Reading antibody edits against an Mrr-like domain

The target is the restriction system protein Mrr-like N-terminal domain-containing protein from Hyphomicrobiales, possibly just one domain of it.

Target sequence: MPIASRATYCRWVQNALTALGPSTPKTVYDWIRKNEAVPAADLSGLTSDGENLFEKEVRFARWQLRQEGTIISPKRGIWVLK

Starting antibody Fv, with each chain numbered sequentially: VH: QVQLQQSGAELVKPGASVKLSCKASGYTFTSRYMYWVKQRPGQGLEWIGEINLRNGKTNFNEKFKSKATLTVDKSSSTAYMQLSSLTSEDSAVYYCTRIWPTSYWGQGTLVTVSA VL: DIQMTQSPASLSVSVGETVTITCRASENIDYDLAWYQQKQGKSPQLLVYAASFLADGVPSRFSGSGSGTQYSLKINSLQSEDFGSYYCQHEWGPDSTFGGGTKLEIK

A model of the two together, with the target as the first chain:
Amino acid sequence: MPIASRATYCRWVQNALTALGPSTPKTVYDWIRKNEAVPAADLSGLTSDGENLFEKEVRFARWQLRQEGTIISPKRGIWVLK
Amino acid sequence: QVQLQQSGAELVKPGASVKLSCKASGYTFTSRYMYWVKQRPGQGLEWIGEINLRNGKTNFNEKFKSKATLTVDKSSSTAYMQLSSLTSEDSAVYYCTRIWPTSYWGQGTLVTVSA
Amino acid sequence: DIQMTQSPASLSVSVGETVTITCRASENIDYDLAWYQQKQGKSPQLLVYAASFLADGVPSRFSGSGSGTQYSLKINSLQSEDFGSYYCQHEWGPDSTFGGGTKLEIK
């Protein structure tokens, strides 16, 4: 389980897209790693099935924000803050 | 309790149009996406498109862009899908759904296109 | 259009067995994959979203995994209520596509 909350991850994604404009997932992951106070345990952690904990939570946050209409994907691989 | 109630079965002739409804209850209708899904008898699922219930913006599977029109009436908490220029290929069950934060599916509306 | 290829198309298994269903996307979909279960005569239900997150109320015997173009749904210790059809779906980009489905039948 990540130390930072899902609400925090959602905020981090929105911050990244505000700063970057339209971006790929990798660009968002890298921006958050560099620019947000991500707990070290989240950055280095693995899920119970061995996936990168931080990237998995960012992806979940993106998926949730898309369902809520906060983010759109106008092109494959591009996330845009609405 | 959240519920998506779809309109009843339709028997229509080729070339006609039909408008299906999906009424949401027990939920804030305007804050989430609504998806529409087609399932022909004995076949798999096809994504038709989505509508943002807050602002009415839509995205479609390219296959359905000229077939389906999605709208929403916020005052009645009802989403609509109109299917135009019906052919036998349009005979199917049509579902409305939203999957976040908890998955809710309408019961499906059977559309039968018969000469 | 991103094509989603499911395999197998059907599978005949016994209660208690472990089942793996696979889904291949024609392009990288970067974990943007959901799994749905549909029992005979019923509406589909979400099982897994974002490749590996279980939906509320889904038993822990279900698990999703994968990355890139290759994804799997695993059902450990199959129960009688697990028979039905399973579909993967991507939401990568402005559109979405379902896989062709996998029918899971009692042996």
């Amino acid at each position: 389980m990540p130390i930072a909350s899902r609400a925090t991850y959602c905020r981090w994604v929105q911050n990244a897209l505000t700063a970057l404009g339209p971006s790929t997932p990798k660009t968002v992951y890298d921006w958050i790693r560099k620019n947000e106070a991500v707990p070290a345990a989240d950055l280095s952690g693995l899920t119970s099935d061995g996936e990168n904990l931080f990237e998995k939570e960012v992806r979940f946050a993106r998926w949730q924000l898309r369902q809520e209409g906060t983010i759109i994907s106008p092109k494959r691989g591009i996330w845009v803050l609405k | 309790q959240v519920q998506l109630q779809q309109s009843g079965a339709e028997l229509v002739k080729p070339g006609a149009s039909v408008k299906l409804s999906c009424k949401a209850s027990g939920y804030t209708f305007t804050s989430r996406y609504m998806y529409w899904v087609k399932q022909r008898p004995g076949q798999g699922l096809e994504w038709i498109g989505e509508i943002n219930l807050r602002n009415g913006k839509t995205n479609f599977n390219e296959k359905f862009k000229s077939k389906a029109t999605l709208t929403v009436d916020k005052s009645s908490s009802t989403a609509y899908m109109q299917l135009s220029s019906l052919t036998s290929e349009d005979s199917a069950v049509y579902y409305c759904t939203r999957i976040w934060p908890t998955s809710y599916w309408g019961q499906g509306t059977l559309v039968t296109v018969s000469a | 259009d991103i094509q989603m290829t499911q395999s197998p198309a059907s599978l005949s298994v016994s209660v208690g067995e472990t089942v793996t269903i696979t889904c291949r996307a024609s392009e990288n979909i970067d974990y943007d994959l959901a799994w749905y279960q549909q029992k005979q005569g019923k509406s589909p239900q979400l099982l897994v979203y974002a490749a590996s997150f279980l939906a509320d109320g889904v038993p822990s015997r279900f698990s999703g995994s994968g990355s890139g173009t290759q994804y799997s749904l695993k059902i450990n210790s199959l129960q009688s209520e697990d028979f039905g059809s399973y579909y993967c779906q991507h939401e990568w980009g402005p559109d979405s596509t379902f896989g062709g489905g996998t029918k899971l039948e009692i042996k």

Nothing here is measured in a lab: structures and outcomes alike are computed predictions.

1. Q: What happens to binding in the light E91Q mutant? A: It is predicted to rise sharply. In CDR-L3, light E91 forms a salt bridge with target R66 and hydrogen bonds to target W63 and Q67. Glutamine keeps only the Q67 bond, while the light W92 backbone gains one to target R76. Removing the charge may let the loop settle better here, though the contacts hardly explain so large a gain. The edit is kept.

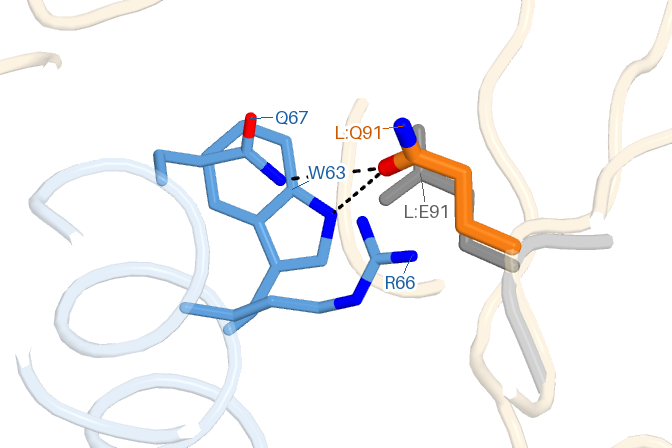
Light E91Q beside target W63, R66 and Q67, with the old side chain gray, the new one orange and target residues blue. In every panel, a dashed line is a polar contact in that particular model; the discussion ignores those that don't recur across predictions.

2. Q: Does heavy K57D/W100Y do anything to binding? A: Yes, it greatly strengthens predicted binding. In CDR-H2, heavy K57 only grazes target K82, whereas aspartate forms a salt bridge with it. In CDR-H3, heavy Y100 gives up the tryptophan's contact with target F60, still lies against W63, Q64, Q67 and E68, and adds a hydrogen bond to Q64. Pairing opposite charges plausibly helps, but this mutant cannot divide the credit. Both edits carry forward.

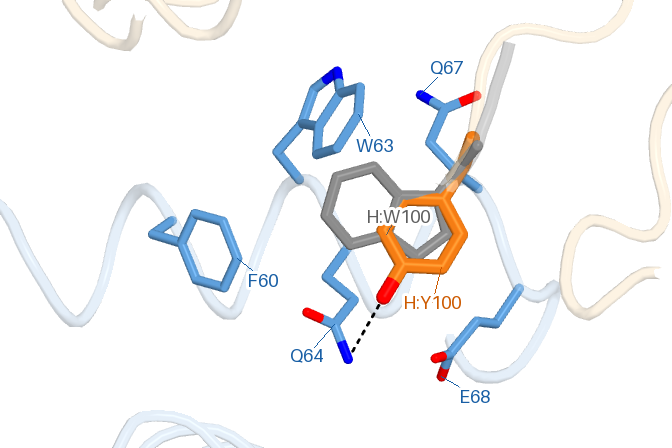
Heavy W100Y with target F60, W63, Q64, Q67 and E68.

3. Q: Is the light S96W mutant worse at binding than the best design so far? A: Yes, it is predicted to be worse. Light S96 in CDR-L3 has no lasting contact, and tryptophan merely brushes target R66 and Q67. Light W92 and D95 lose their bonds to target R76, although light E27 gains a salt bridge there. The bulky ring probably disturbs the loop for little return, and it is dropped.

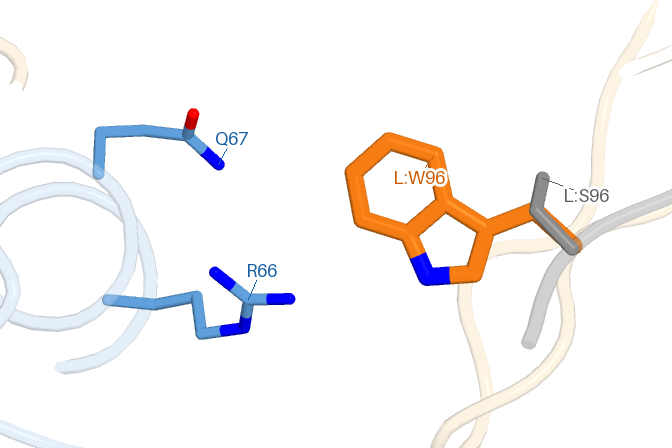
Light S96W with target R66 and Q67.

4. Q: Does heavy N55D with light Y31K help or harm binding? A: It helps, by prediction. Heavy D55 in CDR-H2 turns a faint contact with target K82 into a salt bridge. Light K31 in CDR-L1 rests against target R59 as the tyrosine did, despite their like charges, and adds a salt bridge to target E51. Light A50 and S52 gain hydrogen bonds to R59, while light D32 loses its bridge to target R62. Either new charge pairing could contribute, and both edits join the best design so far.

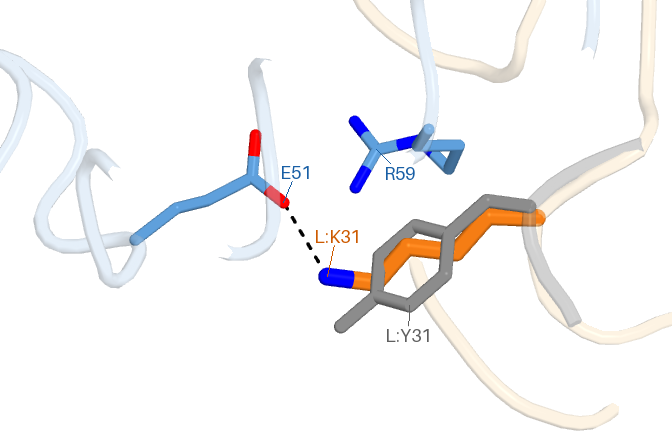
Light Y31K with target E51 and R59.

5. Q: What happens to binding in the light Q91E/D95E mutant? A: It likely stays put. Light Q91, by now only skimming the target, becomes a glutamate hydrogen-bonded to target W63. Lengthening light D95, also in CDR-L3, loses its salt bridge to target R76. The effects may cancel or both be small, but glutamate at light 91 carries no obvious penalty here. Neither edit is kept.

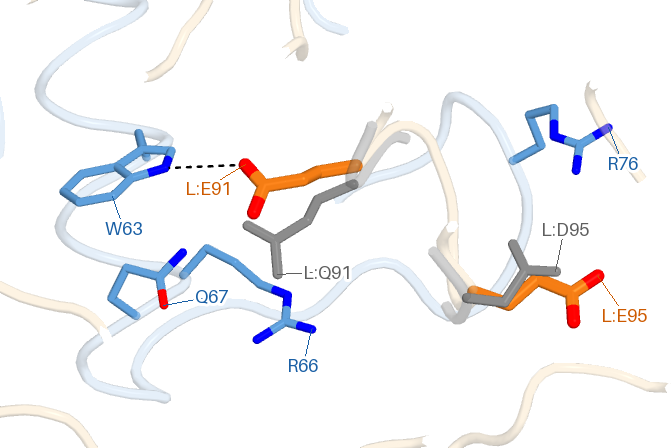
Light Q91E/D95E with target W63, R66, Q67 and R76.

6. Q: Does heavy Y33F with light F53D change binding at all? A: Yes, it is predicted to weaken it greatly. In CDR-H1, the heavy 33 ring shifts from target Q67 to R66 and G69. In CDR-L2, light F53 lies against target K56 and F60, which aspartate scarcely reaches. Light D30 also loses its salt bridge and backbone hydrogen bond to target R62. Losing aromatic packing on F60 is a plausible cause, though the heavy edit may share the blame. Both are discarded.

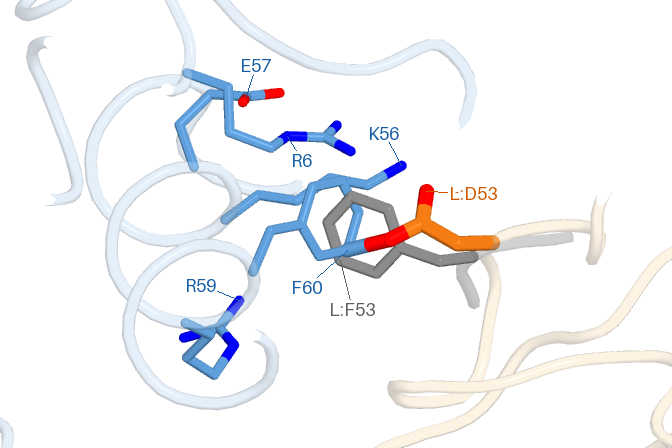
Light F53D with target R6, K56, E57, R59 and F60.

7. Q: Is the heavy Y100F mutant a worse binder than the best design so far? A: No, it is predicted to be equivalent. Without the hydroxyl, the hydrogen bond to target Q64 disappears, but the ring still covers target W63, Q64 and Q67 and now reaches F60. That bond therefore seems dispensable. Tyrosine stays.

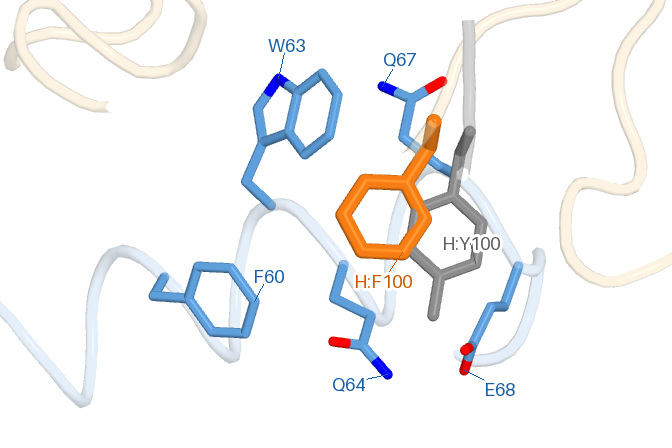
Heavy Y100F with target F60, W63, Q64, Q67 and E68.

8. Q: Put plainly, does heavy I99L/Y100K help or harm binding? A: Neither, in the prediction. In CDR-H3, heavy L99 sits against target W63 and Q67 just as isoleucine does. Heavy K100 abandons the ring's packing and only grazes W63, while light Q91 gains contacts with target R66 and Q67. Even the ring at heavy 100 appears optional in this setting. Neither edit is adopted.

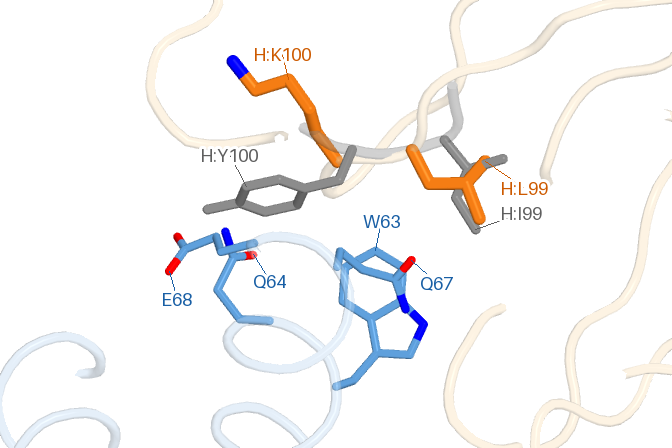
Heavy I99L/Y100K with target W63, Q64, Q67 and E68.

9. Q: What happens to binding with heavy Y100W and light Q91E? A: It likely holds level. Both edits restore starting residues. Heavy W100 trades the hydrogen bond to target Q64 for contact with F60, and light E91 regains its salt bridge to target R66. This suggests that the first mutant's gain depends on its background, and that the second owes more to heavy K57D. The best design so far stands.

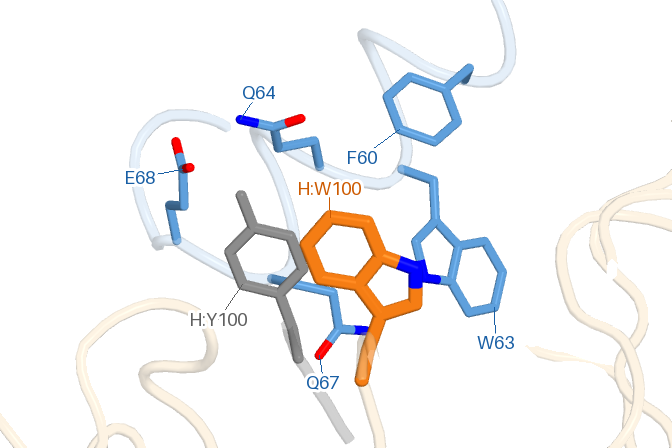
Heavy Y100W with target F60, W63, Q64, Q67 and E68.

10. Q: Does heavy Y100K with light F53H do anything to binding? A: Yes, predicted binding falls steeply. Heavy K100 makes no stable contact. Light H53 still meets target F60 and adds a hydrogen bond to R6, but leaves K56. Light D30 loses its hold on target R62, and light A50 its backbone bond to R59. Since the lysine is tolerated in mutant 8, suspicion falls on the smaller, more polar ring at light 53. Both edits are dropped.

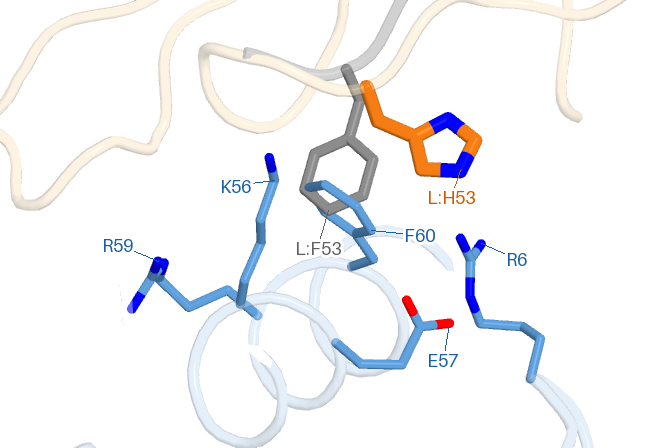
Light F53H with target R6, K56, E57, R59 and F60.

11. Q: Is heavy Y100W with light W92F worse at binding than the best design so far? A: No, the prediction is about equal. Heavy W100 again reaches target F60 and forgoes the Q64 bond. In CDR-L3, light F92 stays against target R76 and G77, but loses the tryptophan's contact with P25 and its backbone bond to R76. A smaller aromatic seems sufficient on this target loop. Nothing carries forward.

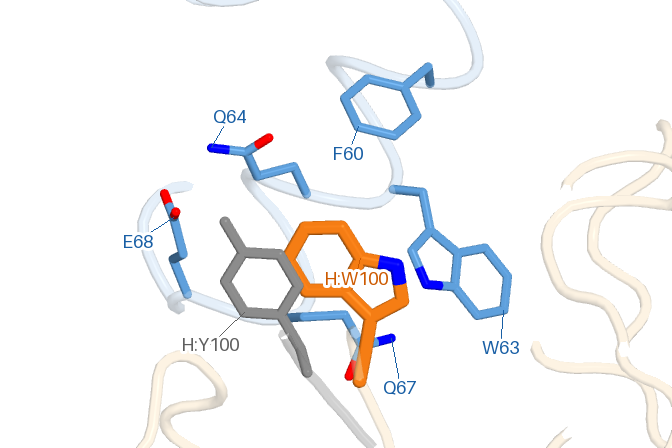
Heavy Y100W with target F60, W63, Q64, Q67 and E68.

12. Q: Does light Q91I help or harm binding? A: Neither, as modelled. Where glutamine makes only glancing contacts, isoleucine nestles against target W63 and R66, and the backbones of light 91 and G93 form hydrogen bonds with R66. Extra contacts bring no gain, and the position now appears to accept amide, acidic or hydrophobic side chains. Glutamine remains.

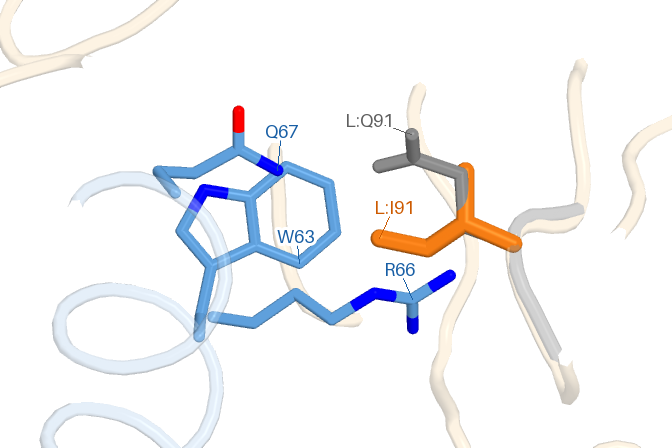
Light Q91I with target W63, R66 and Q67.

13. Q: What happens to binding with heavy Y100W and light K31Y? A: It likely drops a long way. Heavy W100 spreads across the target helix and swaps the Q64 hydrogen bond for one to E68. Light Y31 touches target E51 and R59 but cannot form the lysine's salt bridge to E51. Light D30 lets go of target R62, and heavy R32 loses its backbone bond to Q67. Tryptophan is tolerated in mutants 9 and 11, so losing the lysine is the likelier cause. Neither edit is retained.

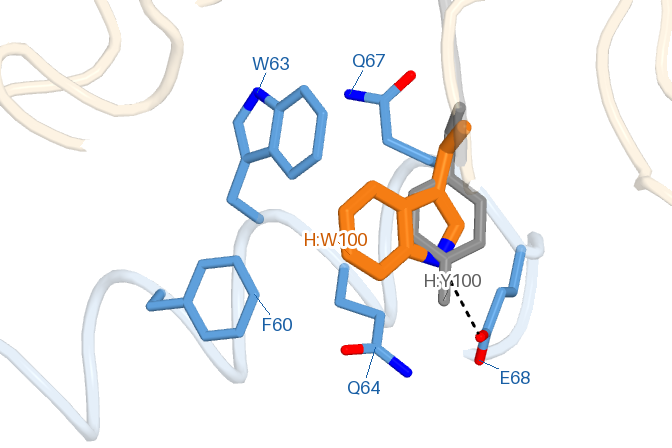
Heavy Y100W with target F60, W63, Q64, Q67 and E68.

14. Q: Does heavy R32K do anything to binding? A: Not really, it is predicted to be neutral. In CDR-H1, either residue lies against target E68 and G69 and forms a backbone-to-backbone hydrogen bond with Q67. The swap preserves both the charge and that bond, which probably explains the tie. Arginine stays.

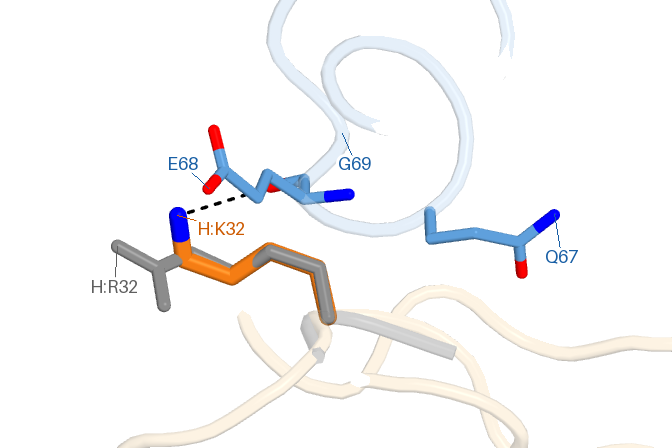
Heavy R32K with target Q67, E68 and G69.

15. Q: Is the light S52D/W92D mutant a worse binder than the best design so far? A: Yes, it is expected to be worse. Light S52 in CDR-L2 forms hydrogen bonds with target E51, K56 and R59. Aspartate makes salt bridges to the latter two but sits near the like-charged E51. Light D92 gives up the ring's packing on target P25, R76 and G77 for bridges to R62 and R66, and light D30 loses R62. The new bridges apparently cannot offset the repulsion, the lost packing or both. The pair is rejected.

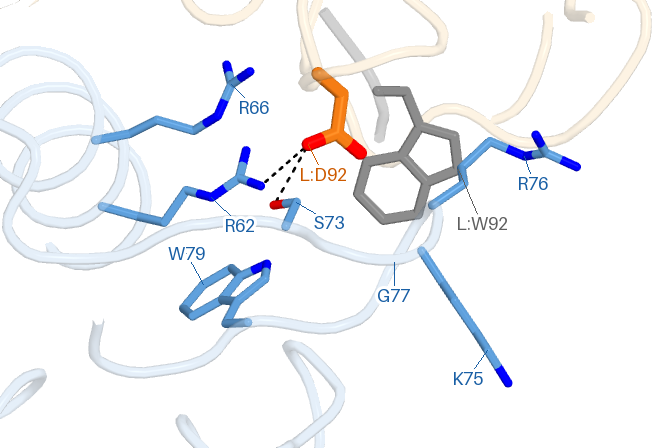
Light W92D with target R62, R66, S73, K75, R76, G77 and W79.

16. Q: Plainly, does light D32P help or harm binding? A: It does major harm to predicted binding. Light D32 in CDR-L1 only brushes target W79, and proline only brushes R62, so their own contacts explain little. However, light D30 loses both its bonds to target R62, and light A50 its backbone bond to R59. Proline restricts the backbone and lacks an amide hydrogen, so it probably distorts the loop. It is not kept.

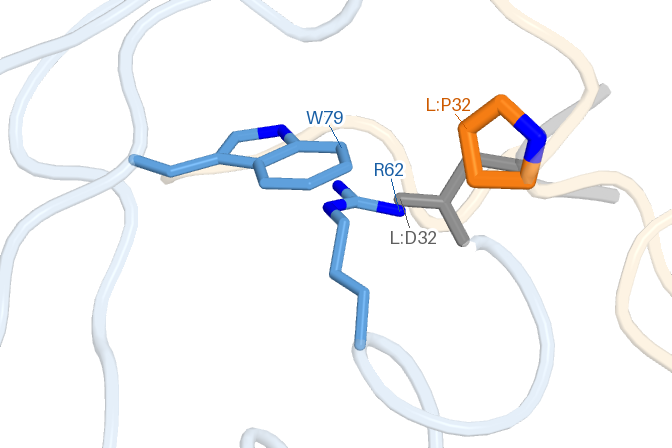
Light D32P with target R62 and W79.

17. Q: What happens to binding with heavy D55F and light D30N? A: It likely goes down sharply. Heavy F55 leans on target K82 but cannot pair with its charge. Light N30 in CDR-L1 loses the aspartate's salt bridge and backbone bond to target R62, and light A50 and S52 lose their hydrogen bonds to R59. Each edit removes an acid facing a basic residue, so either could be responsible. Both are discarded.

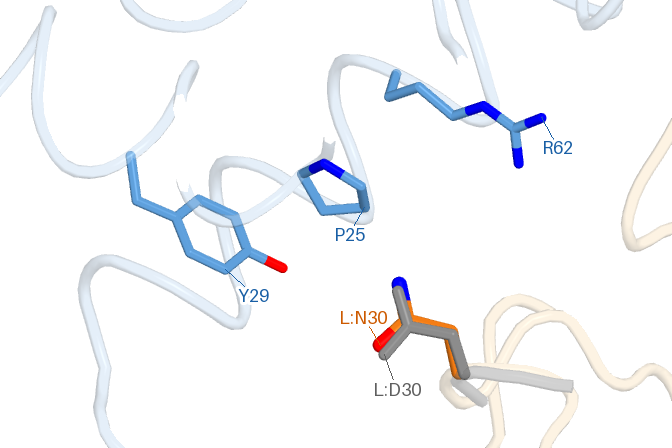
Light D30N with target P25, Y29 and R62.

The best design overall is mutant 4, carrying heavy N55D/K57D/W100Y and light Y31K/E91Q. It is predicted to bind far better than the start, with a confidently modelled interface.

Final sequence: VH: QVQLQQSGAELVKPGASVKLSCKASGYTFTSRYMYWVKQRPGQGLEWIGEINLRDGDTNFNEKFKSKATLTVDKSSSTAYMQLSSLTSEDSAVYYCTRIYPTSYWGQGTLVTVSA VL: DIQMTQSPASLSVSVGETVTITCRASENIDKDLAWYQQKQGKSPQLLVYAASFLADGVPSRFSGSGSGTQYSLKINSLQSEDFGSYYCQHQWGPDSTFGGGTKLEIK

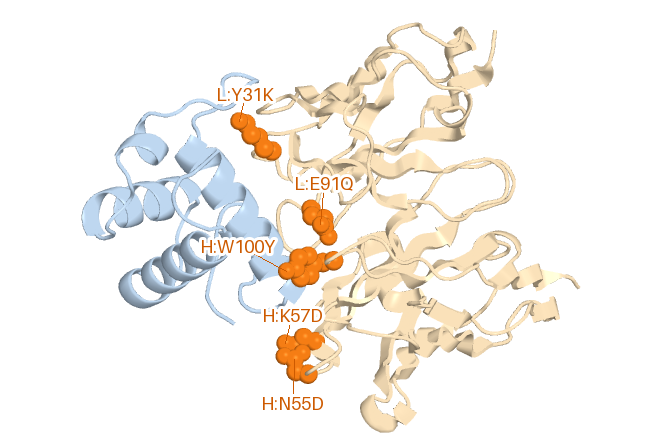
The whole final complex, with the target pale blue, the binder pale orange and side chains that differ from the start as orange spheres.

What does this target want from a binder? The predictions favor well-placed charge pairs: aspartates at heavy 55 and 57 for target K82, lysine at light 31 for target E51, and aspartate at light 30 for target R62. That last bridge disappears in every steep loss, even when light D32 takes up R62. They also favor phenylalanine at light 53 against target K56 and F60, serine at light 52 among target E51, K56 and R59, and an aromatic at light 92 against target R76 and G77. Most of these preferences are inferred from paired edits.

Heavy Y33, Y35 and I99 meet target Q67, with I99 and light Y49 covering target W63. Heavy 100 and, in the final background, light 91 tolerate varied side chains. The predictions argue against proline at light 32, tryptophan at light 96, polar replacements at light 53, and adding salt bridges at the cost of aromatic packing or beside a like charge.